The starting design was an antibody Fv set against a patch of loops and strands on thiol peroxidase. All structures and binding effects described here were computed, and none was measured.

Target sequence: MTNVTFKGSPVTLRGAEVNEGDLAPDFSVLANDLSEVKMSDFEGKVRLISVVPSIDTGTCDKQTRRFNEEAAELDNVQILTISNDLPFAQKRWCAAAGIDNIQVVSDHRDLSFGESYGVVIDELRLLARSVFVIDSEGVVAYKQIVPEVSEHPDYEAALKHAKSLI

Starting design: VH: EVQLVESGGGLVQPGGSLRLSCAASGFTFSSYAMNWVRQAPGKGLEWVSWIYKTGDIIYYADSVKGRFTISRDNAKNSLSLQMNSLRDEDTAVYYCARGEKMGQQLPMDVWGQGTTVTVSS VL: DIQMTQSPSSVSASVGDRVTITCRASQGISNRLAWYQQKPGKAPKFLIYAASTLQSGVPSRFSGSGSGTDFTLTISSLQPEDFATYYCLQVESRPLTFGGGTKVEIK

Numbering is sequential along each chain, and residues without a heavy-chain or light-chain label belong to the target. CDR-H2 supplied most of the interface. Heavy-chain W50 rested on G21, heavy-chain Y52 and K53 converged on D135, and heavy-chain I57 and Y59 met E20. In CDR-H3, heavy-chain K101 lay against E137. In CDR-L3, light-chain R94 formed a salt bridge with D22 and a hydrogen bond to the G21 backbone.

Round 1 introduced heavy-chain M102I in CDR-H3, where the methionine had grazed L23 and E137. The predicted hold on the target became much tighter, and the variant became the current lead. The isoleucine made no lasting contact, but heavy-chain K101 gained packing against L23 and a hydrogen bond to the E137 backbone, while heavy-chain K53 settled against D135. The branched side chain may have helped indirectly by shaping the loop.

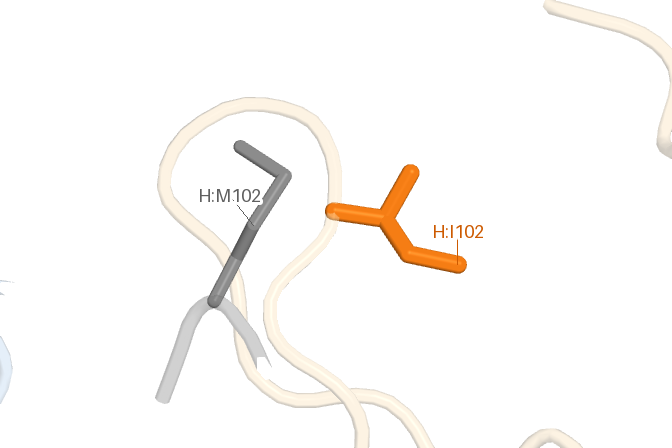
Heavy-chain M102I, with the old binder overlaid on the new pose and no target residue near enough to draw; close-ups show old side chains in gray, new ones in orange and target residues in blue. Throughout, dashed lines are the polar contacts of just the one model drawn; a bond that most other predictions lack is treated as absent in the text.

Round 2 combined heavy-chain K53R, at the salt bridge to D135, with light-chain V91T and R94W. The valine had no stable contact, whereas the light-chain arginine held G21 and D22. Predicted engagement faded sharply, and the lead was kept. The variant could not be placed reliably; losing the charge paired with D22 was one possible cause.

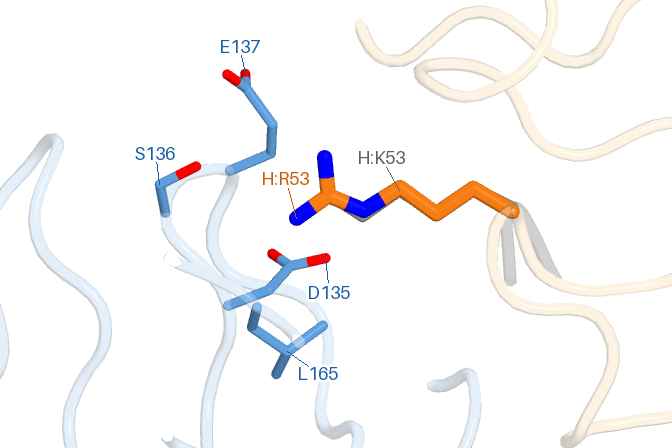
Heavy-chain K53R beside target D135, S136, E137 and L165.

Round 3 made heavy-chain Y59L and K101L and light-chain R94K, replacing side chains that hydrogen-bonded to the backbone at E20, E137 and G21, respectively. Computed affinity fell far below the lead's, and no dependable pose emerged. Leucine side chains cannot form such bonds, which may have contributed.

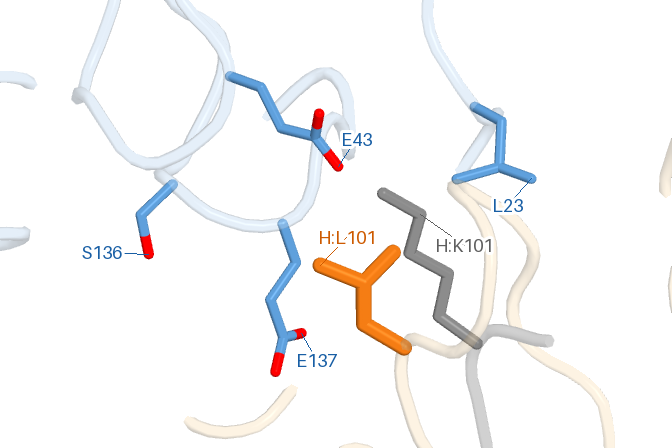
Heavy-chain K101L with target L23, E43, S136 and E137.

Round 4 joined heavy-chain T54A and I57F to light-chain R94W. The threonine had brushed L165, the isoleucine had lain against E20 and A141, and the arginine had paired with D22. The predicted consequence for complex formation was a large loss. With the binding geometry unresolved, crowding by the new aromatic rings remained only a possibility.

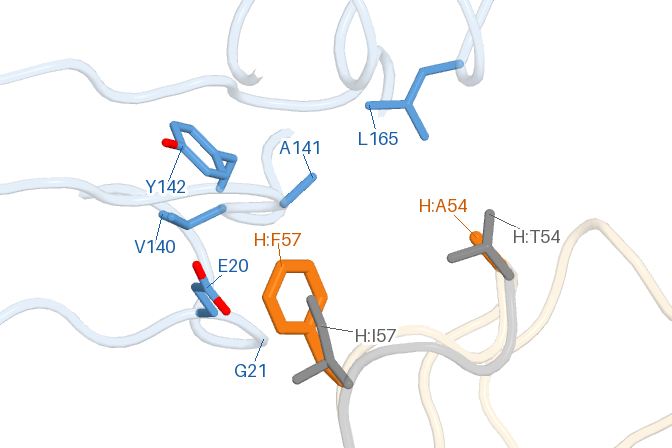
Heavy-chain I57F and T54A, overlaid on the earlier pose, near target E20, A141 and L165.

Round 5 paired heavy-chain S31D, at a CDR-H1 position without regular target contact, with light-chain R94W opposite G21 and D22. The modelled hold was much looser, with no trustworthy placement. Removal of the arginine was the likelier cause, although adding negative charge to a binder facing an acidic patch could also have hurt.

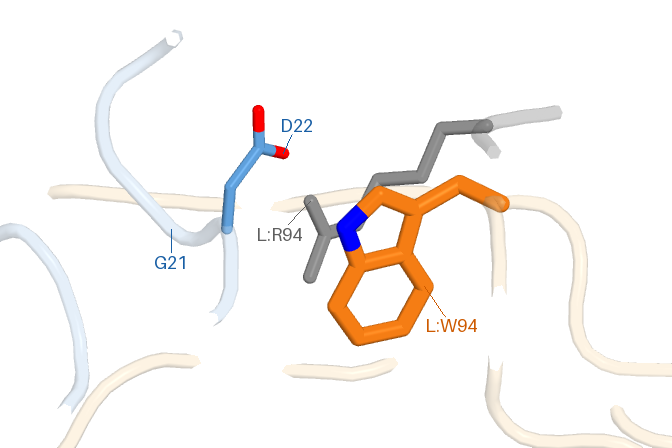
Light-chain R94W opposite target G21 and D22.

Round 6 tested heavy-chain Y52F and L106H with light-chain R94T. The tyrosine had hydrogen-bonded to D135 and covered V139 and A141, the leucine had touched L23, and the arginine had held G21 and D22. Computed engagement weakened greatly, leaving the pose uncertain. Losing the tyrosine hydroxyl, the aliphatic contact or the positive charge could each have mattered.

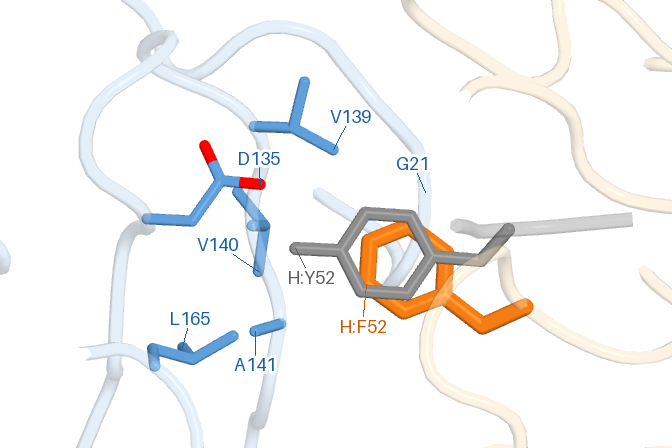
Heavy-chain Y52F among target D135, V139, A141 and L165.

Round 7 introduced heavy-chain Y59N and L106V and light-chain R94N, altering contacts with the E20 backbone, L23 and the G21–D22 pair, respectively. Predicted affinity dropped steeply, and no convincing complex formed. All the replacements were shorter and may have failed to reach their partners.

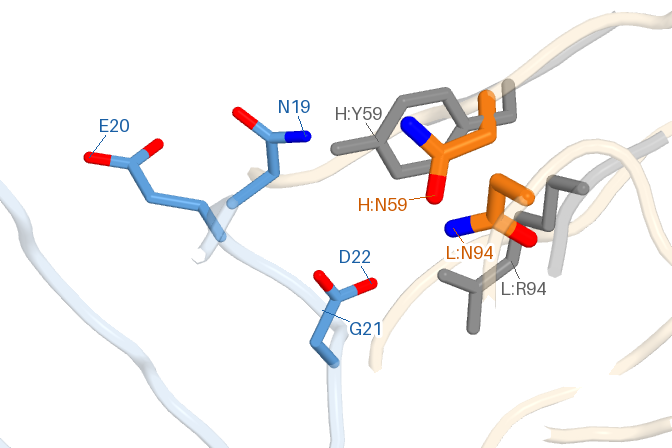
Light-chain R94N and heavy-chain Y59N along target N19, E20, G21 and D22.

Round 8 made heavy-chain I57M, at the contact with E20 and A141, and light-chain R94K, at the contact with G21 and D22. Modelled complex formation suffered a large loss, so the round 1 design remained the lead. No reliable pose was available. Because lysine kept the charge, arginine's broader hydrogen-bonding group, isoleucine's branched shape or both appeared to matter.

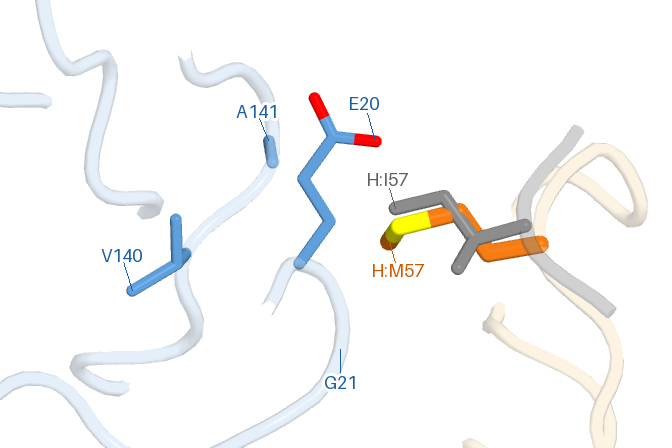
Heavy-chain I57M beside target E20, G21, V140 and A141.

Round 9 combined heavy-chain D56S and K101A. The aspartate had skimmed H161, and the lysine had contacted L23 and E137, including the latter's backbone. The predicted hold tightened, and both mutations entered the current lead. The serine lightly touched A141 and H161, the alanine kept only the packing against E137, and heavy-chain Y52 gained contact with L165. Removing an acidic group may have outweighed the lost lysine contacts, but neither mutation was tested alone.

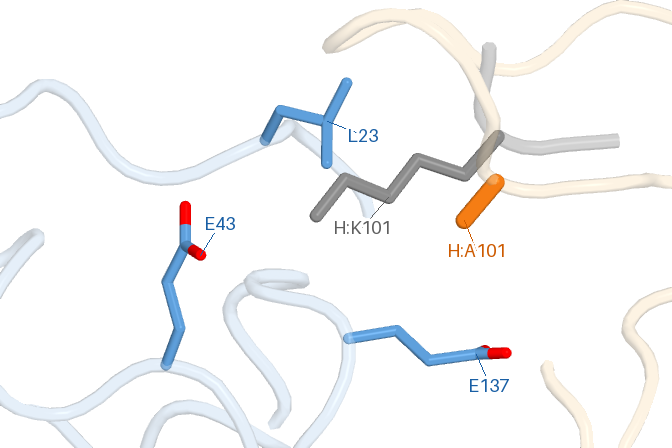
Heavy-chain K101A with target L23, E43 and E137.

Round 10 paired the heavy-chain reversion I102M with light-chain E92Q; neither old residue had consistently touched the target. Predicted engagement faded, and the lead stood. The new side chains also made no lasting contact, but heavy-chain L106 lost its packing against L23. An indirect effect on CDR-H3 would fit round 1, though the light-chain mutation could have contributed.

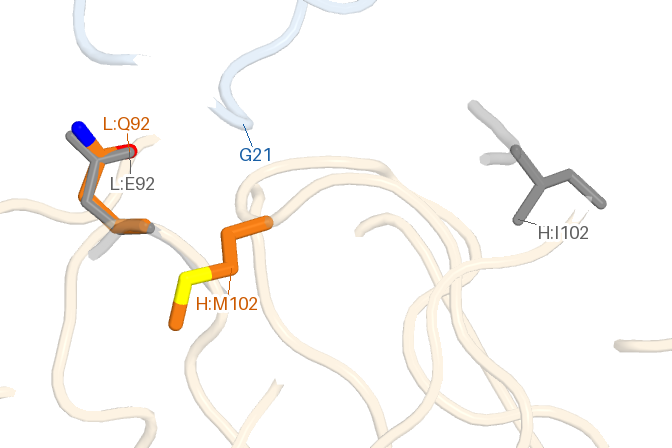
Heavy-chain I102M and light-chain E92Q with target G21, the old binder overlaid on the new pose.

Round 11 made heavy-chain Y52D and light-chain R94Y. The heavy-chain tyrosine had spanned D135, V139, A141 and L165, and the arginine had bound G21 and D22. Expected affinity fell sharply, without a credible pose. Aspartate probably sacrificed the ring's packing while repelling D135, and the partner charge for D22 was also gone.

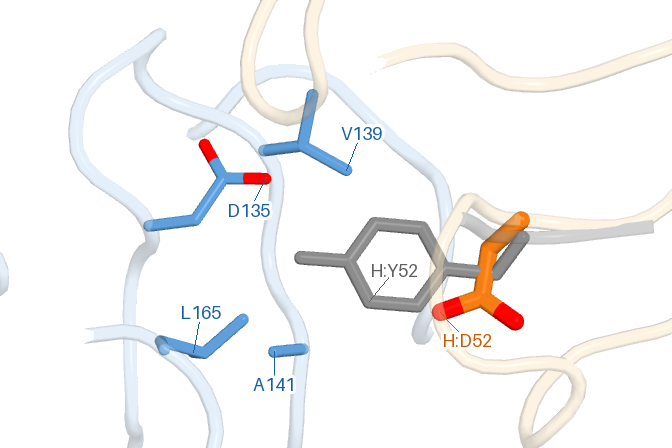
Heavy-chain Y52D, overlaid on the earlier pose, with target D135, V139, A141 and L165.

Round 12 changed CDR-H3 through heavy-chain A101K, I102M and P107V. Only the alanine had maintained a target contact, with E137. The result was a predicted gain in complex formation, and this variant became the current lead. The restored lysine lay against L23 and hydrogen-bonded to the E137 backbone, while the methionine and valine made no persistent contact. Heavy-chain E100 came close to the like-charged E137. The lysine contacts or a loop freed of proline might explain the gain, but their shares could not be separated.

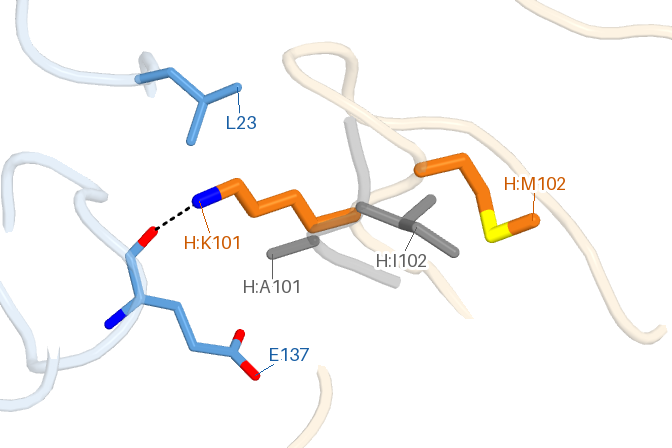
Heavy-chain A101K and I102M near target L23 and E137.

Round 13 introduced heavy-chain I57K and L106M. The isoleucine had rested on E20 and A141, and the leucine on L23 and V139. The computed hold became much looser, and neither mutation was retained. Lysine still touched E20 and added a salt bridge to it but lost A141, while methionine kept L23 but lost V139. The new charge pair apparently could not replace nonpolar packing against the strand.

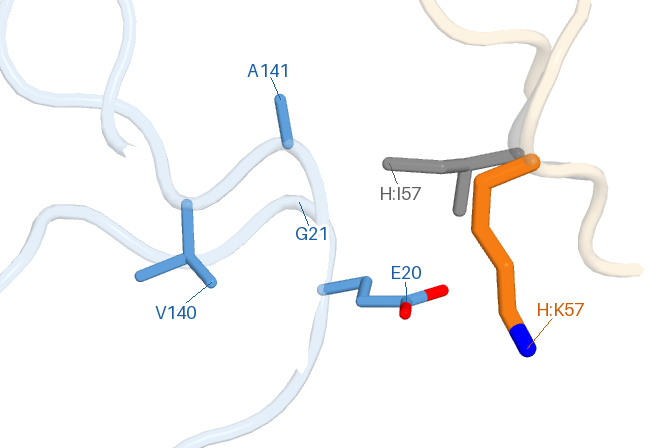
Heavy-chain I57K beside target E20, G21, V140 and A141.

Round 14 altered CDR-H2 with heavy-chain K53S, S56E and I57G. The lysine had paired with D135, the serine had grazed A141 and H161, and the isoleucine had covered E20 and A141. Predicted engagement faded markedly, and the binder found no well-defined position. Lost packing and a more negative loop facing acidic residues were plausible causes.

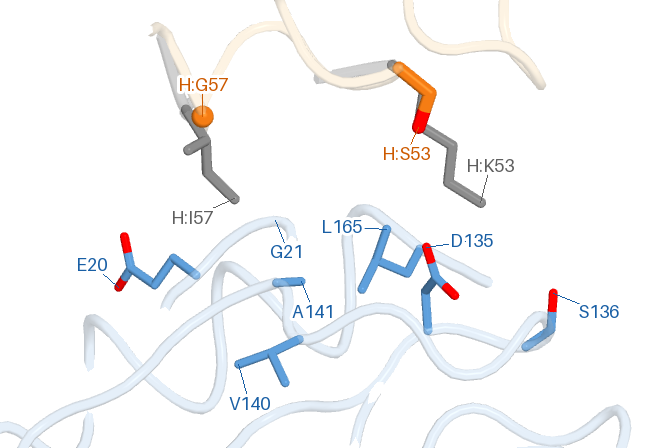
Heavy-chain K53S and I57G, overlaid on the earlier pose, near target E20, D135 and A141.

Round 15 combined heavy-chain K53Q and T54M with light-chain R94S. The lysine and arginine had formed salt bridges with D135 and D22, and the threonine had brushed S164 and L165. Modelled affinity fell far below the lead's. No pose could be trusted, but neutralizing both basic residues likely removed important attraction.

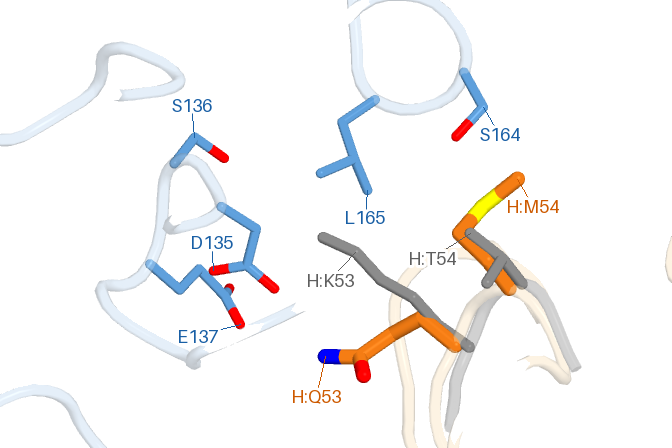
Heavy-chain K53Q and T54M, overlaid on the earlier pose, near target D135, S164 and L165.

Round 16 paired heavy-chain L106I, at the contact with L23 and V139, with light-chain R94N, at the salt bridge to D22. Complex formation showed a predicted loss, and the lead was unchanged. The isoleucine reached only L23, and the asparagine had no stable partner. A pose was therefore possible without the arginine, although either missing contact could have explained the decline.

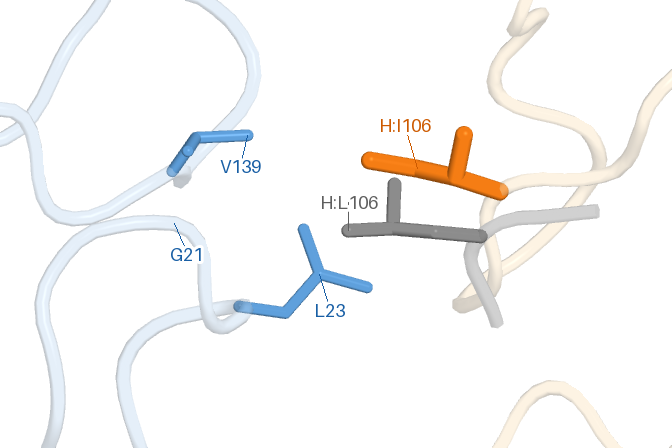
Heavy-chain L106I with target G21, L23 and V139.

Round 17 made heavy-chain Y52R and K101P. The tyrosine had engaged D135, V139, A141 and L165, and the lysine L23 and the E137 backbone. The predicted hold was far looser, with no reliable placement. Arginine may have fitted the largely nonpolar tyrosine site poorly, and proline may have distorted CDR-H3.

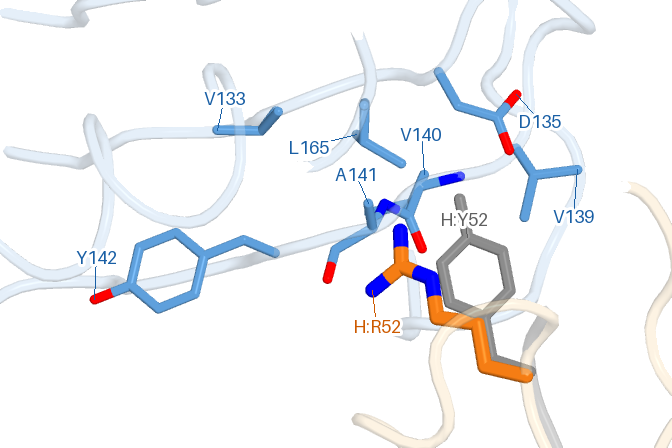
Heavy-chain Y52R, overlaid on the earlier pose, among target D135, V139, A141 and L165.

The round 12 design was the best overall, with a confidently modelled interface and much better predicted binding than the start. Because heavy-chain positions 101 and 102 had reverted, it differed from the start only by heavy-chain D56S and P107V. Neither new residue made substantial target contact, so direct contacts did not readily explain their benefit.

Final design: VH: EVQLVESGGGLVQPGGSLRLSCAASGFTFSSYAMNWVRQAPGKGLEWVSWIYKTGSIIYYADSVKGRFTISRDNAKNSLSLQMNSLRDEDTAVYYCARGEKMGQQLVMDVWGQGTTVTVSS VL: DIQMTQSPSSVSASVGDRVTITCRASQGISNRLAWYQQKPGKAPKFLIYAASTLQSGVPSRFSGSGSGTDFTLTISSLQPEDFATYYCLQVESRPLTFGGGTKVEIK

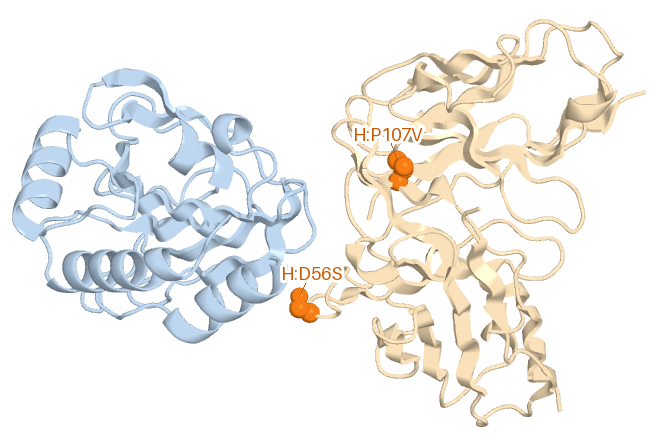
The whole final complex, with the target in pale blue, the binder in pale orange and the heavy-chain D56S and P107V side chains as orange spheres.

Overall, the predictions favored positive charges facing the target's aspartates: lysine at heavy-chain 53 for D135 and arginine at light-chain 94 for D22. Every variant lacking that arginine fared worse, though each carried other mutations. They also favored an aromatic CDR-H2, with heavy-chain W50 on G21, heavy-chain Y59 bonding to the E20 backbone, and heavy-chain Y52 bonding to D135 while covering V139, A141 and L165. Heavy-chain I57 and L106 supplied branched nonpolar side chains reaching A141 and V139, respectively. Heavy-chain K101 linked L23 with the E137 backbone, although alanine was tolerated there in one improved variant.

The predictions argued against combinations that removed the salt bridges, replaced the contacting tyrosines or traded strand packing for a new charge pair. They favored keeping this core and adjusting its neighbors, such as heavy-chain positions 56, 102 and 107.